A minibinder against a bacterial DUF1330 domain-containing protein

The binder covered one helical face of its target, a bacterial DUF1330 domain-containing protein, along with neighbouring strands and loops. This surface mixed charged side chains with aromatic and small nonpolar ones, and the 77-residue minibinder met it with its second and third helices. All structures and binding outcomes here were computed rather than measured.

Target sequence: MFYVISRVGTYVLGIQSGRCVVVYALNVFNFIEGQENDYKEYSVKAGKIIYGKGGRVISSGWNPIRELRGDIKRRHMIVVEFPSEQVFQEFLDEAEKDDIHRLRENSTADYIWTLYEPWDMREWVKHSK

Starting binder sequence: VENLTIDEIMEEVRDRSPEFATVEAAMDAAVELFSANEPAVIAEYKAKGATEEEAQELYIGLFFELFGILHEAARAQ

Predicted starting complex, target first:
Amino acid sequence: MFYVISRVGTYVLGIQSGRCVVVYALNVFNFIEGQENDYKEYSVKAGKIIYGKGGRVISSGWNPIRELRGDIKRRHMIVVEFPSEQVFQEFLDEAEKDDIHRLRENSTADYIWTLYEPWDMREWVKHSK
Amino acid sequence: VENLTIDEIMEEVRDRSPEFATVEAAMDAAVELFSANEPAVIAEYKAKGATEEEAQELYIGLFFELFGILHEAARAQ
């Protein structure tokens, strides 16, 4: 039975080759002034889920020093590492179930959220799949 | 009651983490400890030169570091 394995090509390839492949979630955003309590609640609730599933914050930054290229400045960045894309999806599903994303949406603006695979510049392996 | 510094709170969290049956229980206790000390933490950041808004944002960031510490301690057993 192939329920959502209708995304099959990707999942099957991920299962075979990506069993321990970390992913990086890039978060770049601004806080909404006066909504700090909502983000505090979000950070506690989301942080517990993230770390409980083996994710962790690996980089964070704030207060941009200068704009080198681009038109829009976001004041905060957080990179979260997850053990796999599947674990990231489990985080999204659990956070959705508890309506935790609403806390983030109420307290942040201009949000860019993108998932990346590792760029292993020294160890490039071509897969035929 | 004596106000704990940020470093003292972090040390207490690390030292007590083995007392809990699960990492999740340790995280809950740590959140409670930091929440109980929030005004003191904010005041410490402001005494170091942060604005109110900067102190609030620094306080929020401590939870990510807090959870990293607890997760690492659990892994070391």
């Amino acid at each position: 039975m192939f329920y959502v394995i209708s995304r099959v090509g990707t999942y099957v390839l991920g299962i075979q080759s990506g069993r321990c492949v970390v992913v990086y979630a890039l978060n770049v955003f601004n806080f909404i002034e006066g909504q700090e309590n909502d983000y505090k609640e979000y950070s506690v609730k989301a942080g517990k889920i993230i770390y409980g599933k083996g994710g962790r914050v690996i980089s964070s930054g704030w207060n941009p020093i200068r704009e080198l290229r681009g038109d829009i400045k976001r004041r905060h960045m957080i990179v979260v590492e997850f053990p796999s894309e599947q674990v990231f999806q489990e985080f999204l599903d659990e956070a959705e179930k508890d309506d935790i994303h609403r806390l983030r949406e109420n307290s942040t603006a201009d949000y860019i959220w993108t998932l990346y695979e590792p760029w292993d510049m020294r160890e490039w392996v071509k897969h035929s799949k | 009651v004596e106000n704990l510094t940020i470093d003292e709170i972090m040390e207490e969290v690390r030292d007590r983490s083995p007392e809990f049956a699960t990492v999740e229980a340790a995280m809950d206790a740590a959140v409670e400890l930091f929440s109980a000390n929030e005004p003191a933490v904010i005041a410490e950041y402001k005494a170091k030169g942060a604005t109110e808004e900067e102190a609030q944002e620094l306080y929020i960031g401590l939870f990510f570091e807090l959870f990293g510490i607890l997760h690492e301690a659990a892994r070391a057993q």

At the start, binder helix 2 formed salt bridges with target K40 and K48, while helix 3 ran from target F31, W62 and H76 at one end of the site to Y51 at the other. Each round changed the running best, which was initially the starting binder.

1. Predicted binding after E53→Q/I60→V/F63→R/F64→I was on par with that of the running best. On binder helix 3, Q53 removed a like charge near target E33 and hydrogen-bonded to E36, and V60 stayed against target Y39 and K40. However, R63 only grazed target K40 and V44, and I64 kept target V57 but lost S43 and the backbone hydrogen bond to Y51. Gains and losses may have cancelled, and the starting binder stayed in place.

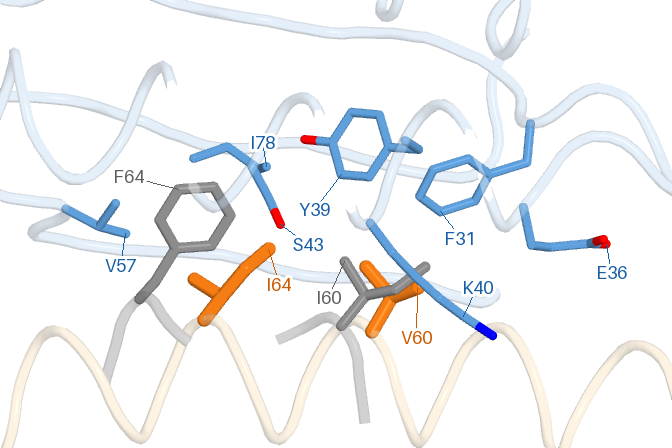
I60→V and F64→I near target Y39, K40, S43 and V57, with old side chains in gray, new ones in orange and target residues in blue. Here and below, any dashes link polar atoms that lie close in one sampled model; a bond that most other predictions lack is treated as absent in the text.

2. Introducing H71→V gave a large improvement in predicted binding. Both side chains, late in binder helix 3, rested against target Y51, and binder E24 gained contact with target K48. A compact nonpolar group may have suited the tyrosine ring better than a polar imidazole, though the contacts hardly explained so large an effect. V71 was carried forward.

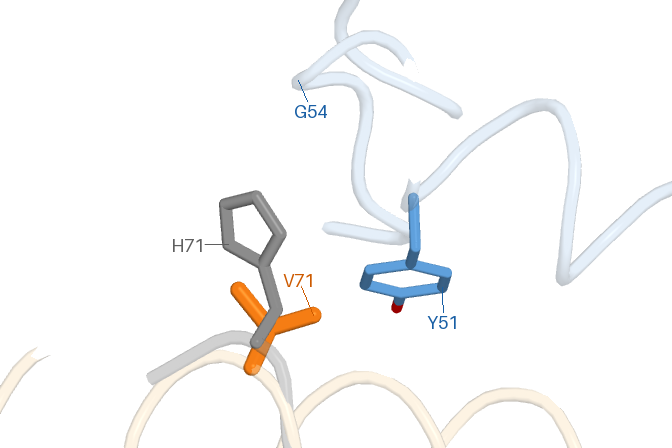
H71→V beside target Y51 and G54.

3. The E38→N variant, modelled in complex with the target, seemed a far weaker binder. E38 on binder helix 2 had formed a salt bridge with target K40, whereas the shorter, neutral asparagine found no steady partner. Losing that charge pair was the likely cost, and E38 was retained.

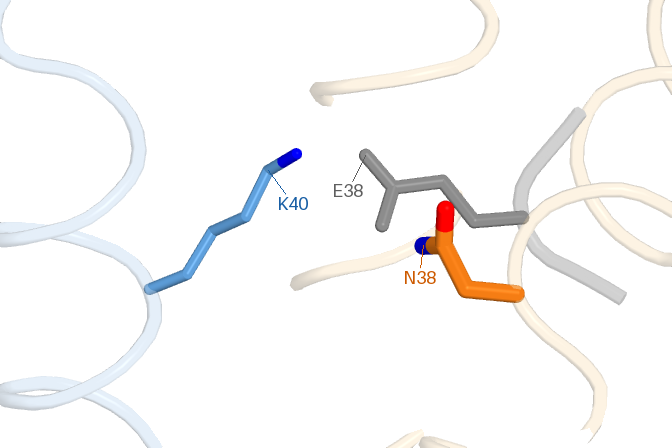
E38→N beside target K40.

4. The call for E57→D/L58→V/F64→Y/G68→I was that predicted binding fell sharply. Along binder helix 3, E57 had touched target F31, W62 and H76, and L58 had touched W62. Binder F64 had met target S43, G47 and V57, while G68 had skimmed target Y51. The variant could not be placed reliably on the target, so its contacts were unknown and no single change could be blamed. The set was dropped.

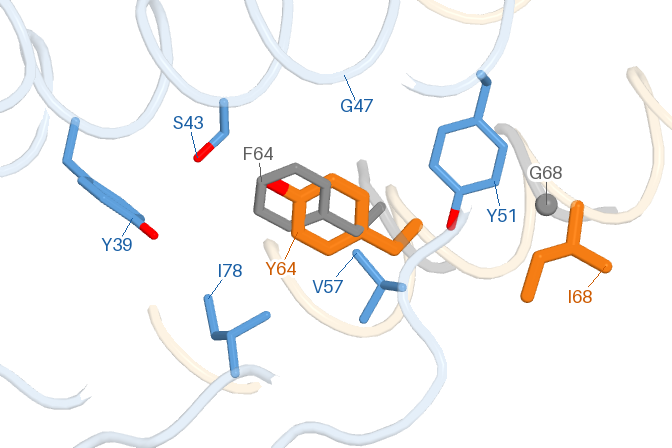
F64→Y and G68→I among target S43, G47, Y51 and V57.

5. Predicted binding after Y59→R was far worse than that of the running best. Y59 on binder helix 3 had both leaned on target K40 and hydrogen-bonded to it. Arginine stayed against K40 but bonded to target N37 instead, and binder E57 came near the like charge of target E36. A positive group beside the lysine was probably unfavorable, and Y59 stayed.

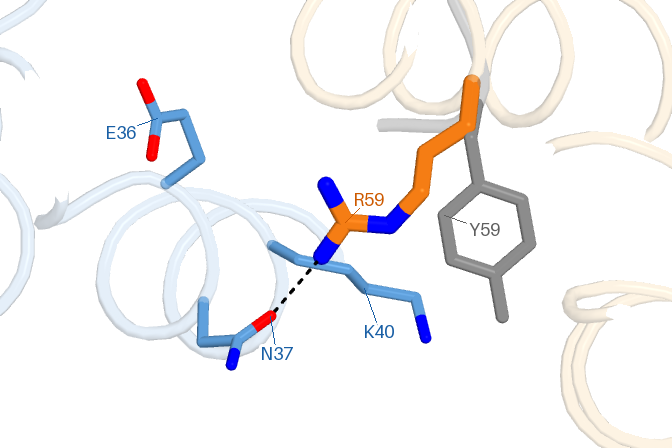
Y59→R near target E36, N37 and K40.

6. Introducing M27→Y brought a steep decline in predicted binding. The methionine on binder helix 2 had lain along target K48, and tyrosine reached V44 as well. Meanwhile binder F67 lost target V44, and binder F64 lost its backbone hydrogen bond to target Y51. The rigid ring may have disturbed neighbouring packing that a flexible chain allowed. M27 was kept.

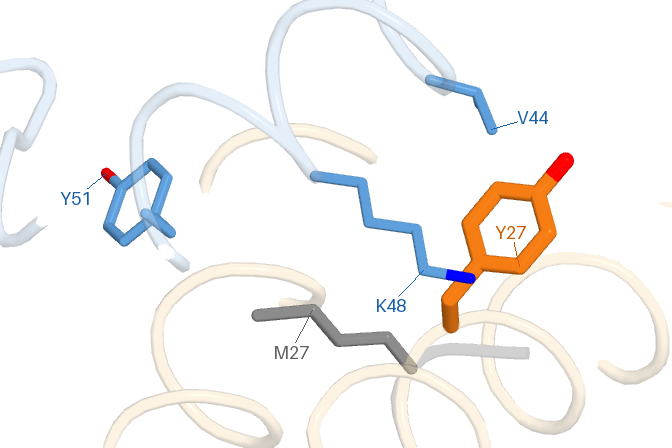
M27→Y near target V44, K48 and Y51.

7. Modelled with the target, the E57→D variant appeared to bind far more weakly. On binder helix 3, aspartate still touched target F31 and W62 and hydrogen-bonded to H76, but no longer nestled against that histidine. Binder E24 also lost target K48. Holding the bond with a side chain one carbon shorter may have strained the fit, and the change was discarded.

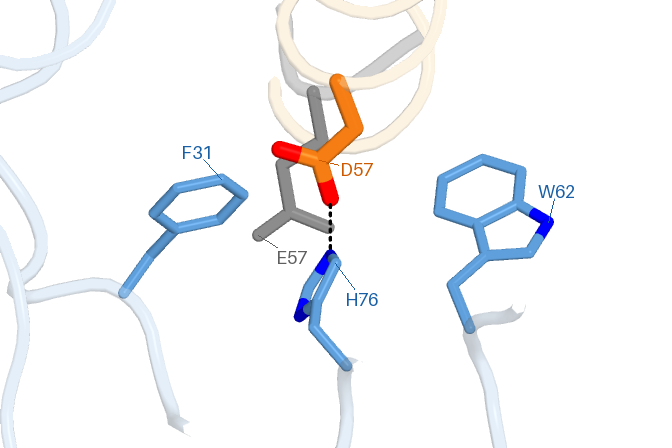
E57→D among target F31, W62 and H76.

8. For E54→F, the call was a large drop in predicted binding. Both residues, early in binder helix 3, touched target W62, but with phenylalanine present binder E57 lost its own contact with W62, and the backbone bond to target Y51 disappeared. The added ring may have displaced a useful neighbour. E54 remained.

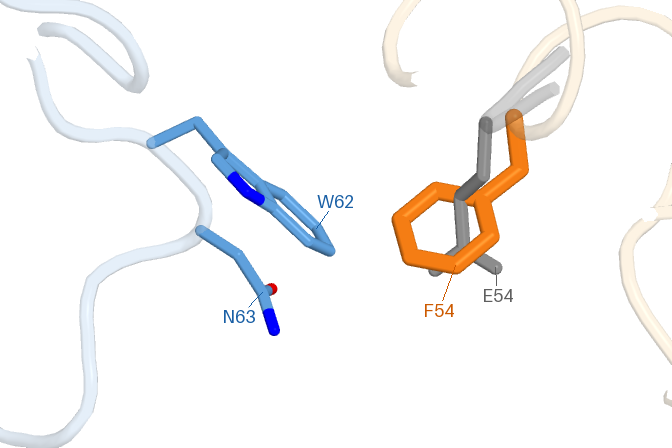
E54→F beside target W62 and N63.

9. Predicted binding after E57→S was worse than that of the running best. Serine kept the contact with target W62 and the hydrogen bond to H76, but lost the packing against F31 and H76. The decline was milder than with aspartate, suggesting that reach mattered and that a short charged group fitted less well than a short neutral one. E57 was again retained.

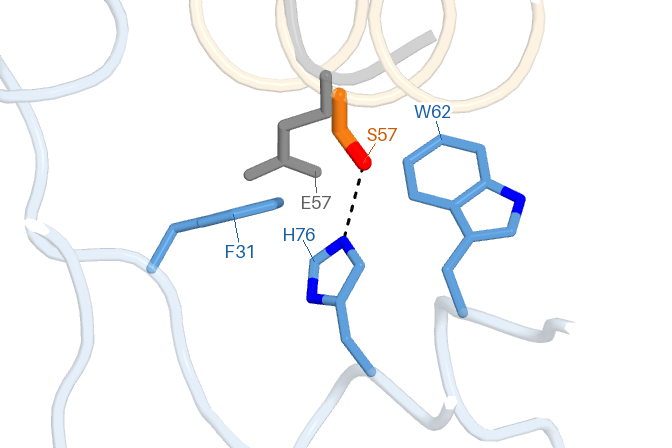
E57→S among target F31, W62 and H76.

10. Introducing I60→L produced a large decline in predicted binding. In the middle of binder helix 3, isoleucine had touched target E36, Y39 and K40, and leucine let go of E36. Binder E57 also lost target F31, and binder L58 lost target W62. Branching close to the backbone may have mattered, since valine shares that shape and was tolerated among the changes of round 1. I60 stayed.

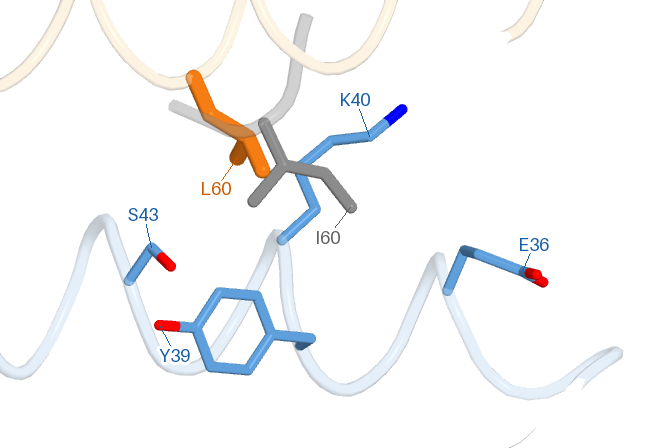
I60→L near target E36, Y39, K40 and S43.

11. The F63→L variant, modelled in the complex, seemed a stronger binder. Phenylalanine on binder helix 3 had lain against target K40 and V44, whereas leucine sat against S43 and V44. Binder M27 gained target Y51 and G52, and binder V31 gained target K48, although F64 lost its backbone bond to Y51. The smaller side chain perhaps let helix 2 settle closer. L63 joined V71 in the running best.

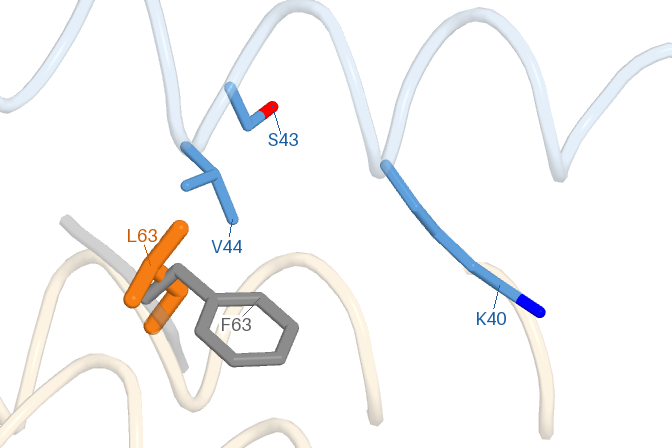
F63→L near target K40, S43 and V44.

12. The call for V1→Q/E53→T/F64→D/L70→A was that predicted binding went up. Binder positions 1 and 70 had no steady target contact before or after, and T53 removed the like charge near target E33. Binder F64 had by now been resting on target I78, while D64 touched target V57 and regained the backbone bond to Y51. Binder E24 also formed a salt bridge with target K48. No change was tested alone, so none could take the credit, and all four were carried forward.

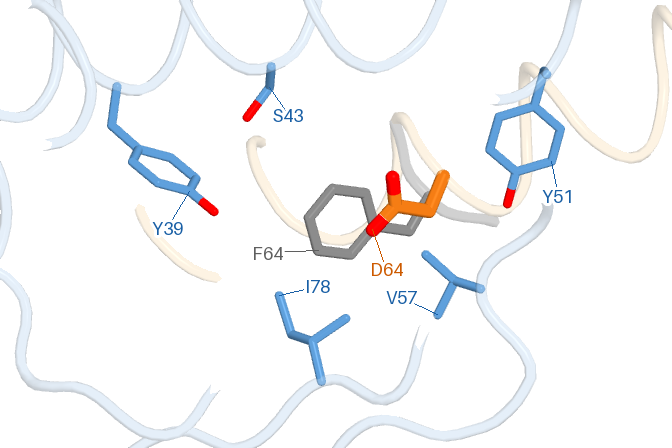
F64→D among target Y39, S43, Y51, V57 and I78.

13. Predicted binding after Q56→Y was level with that of the running best. Both residues on binder helix 3 touched target E36, and the hydrogen bond moved from target K40 to N37. Binder F34 gained contact with K40 as binder Y59 lost it. These looked like even trades, and Q56 was kept.

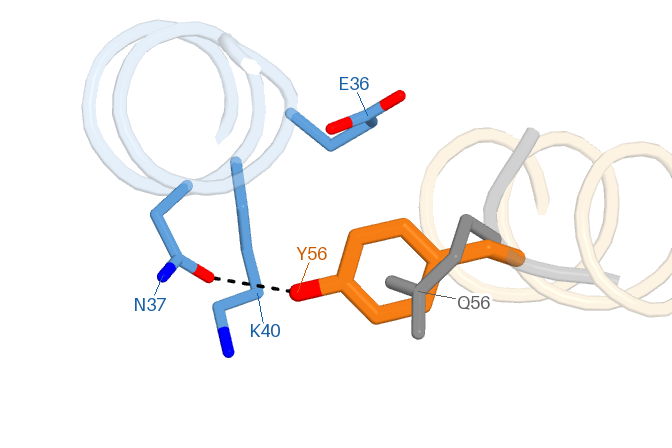
Q56→Y near target E36, N37 and K40.

14. Introducing F67→I led to a decline in predicted binding. The ring on binder helix 3 had spanned target V44, G47, K48 and Y51, but isoleucine reached only Y51, and the salt bridge from binder E24 was lost. A broad ring probably filled the hollow over the glycine better than a smaller branched chain could. F67 remained.

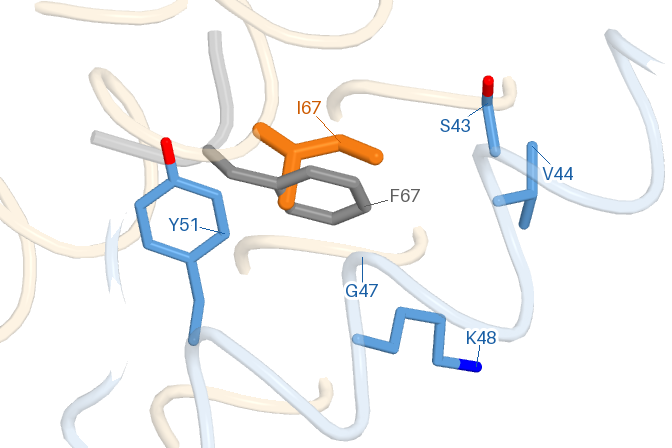
F67→I among target V44, G47, K48 and Y51.

15. In the modelled complex, the E38→Y/L58→F/L63→R/D64→P variant appeared to be a weaker binder. Y38 merely brushed target K40, giving up the salt bridge. Binder F58 still met target W62, R63 still met target S43 and V44, and P64 kept target V57 and the backbone bond to Y51. Round 3 made the lost charge pair a plausible cause, although the other changes could have contributed. None was kept.

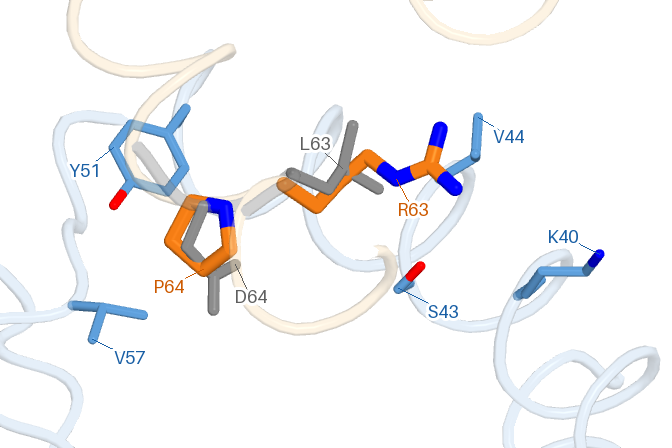
L63→R and D64→P near target S43, V44, Y51 and V57.

16. For E32→D/E57→Q/Y59→H/V71→A, the call was that predicted binding stayed flat. Binder position 32 had no steady target contact either way. Q57 kept glutamate's length, touching target F31 and W62 and hydrogen-bonding to E36 and H76. Binder H59 bonded to target K40, and A71 still met target Y51. Each interface replacement seemed to preserve much of the old role, and the running best was unchanged.

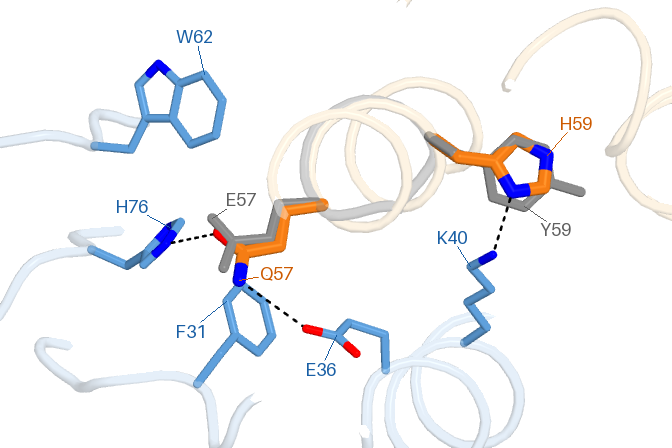
E57→Q and Y59→H among target F31, E36, K40, W62 and H76.

The best design overall came from round 12 and carried V1→Q/E53→T/F63→L/F64→D/L70→A/H71→V. Its predicted binding was far better than that of the start, and its interface was modelled with confidence.

Final binder sequence: QENLTIDEIMEEVRDRSPEFATVEAAMDAAVELFSANEPAVIAEYKAKGATETEAQELYIGLLDELFGIAVEAARAQ

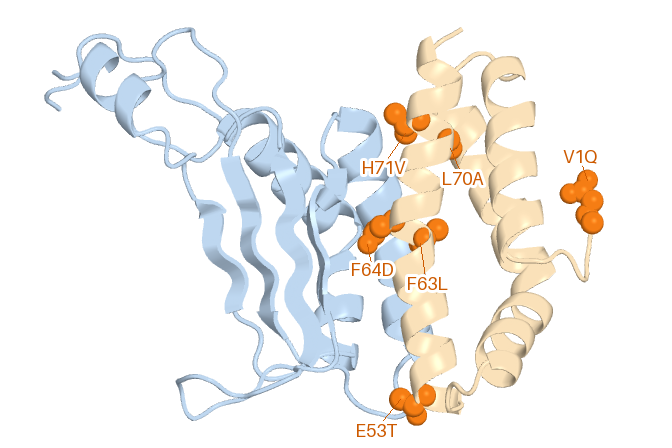
The whole final complex, with the target in pale blue, the binder in pale orange and side chains that differ from the start as orange spheres.

The predictions favored acidic binder residues facing the target's lysines: E38 for K40, supported by a single change, and E24 and D28 for K48, supported by contacts only. Along the target helix, they favored a binder with flexible M27, beta-branched I60, leucine at 63, a broad ring at 67 and a small nonpolar residue at 71. By target F31, W62 and H76, they preferred a long polar side chain at binder position 57, glutamate or possibly glutamine. Binder position 56 accepted tyrosine, while T53 and D64 were favored only as part of a group. The binder changes to avoid, on these predictions, were removing the charge at 38, shortening 57, placing arginine at 59 or leucine at 60, trimming the ring at 67, and adding aromatic bulk at 27 or 54.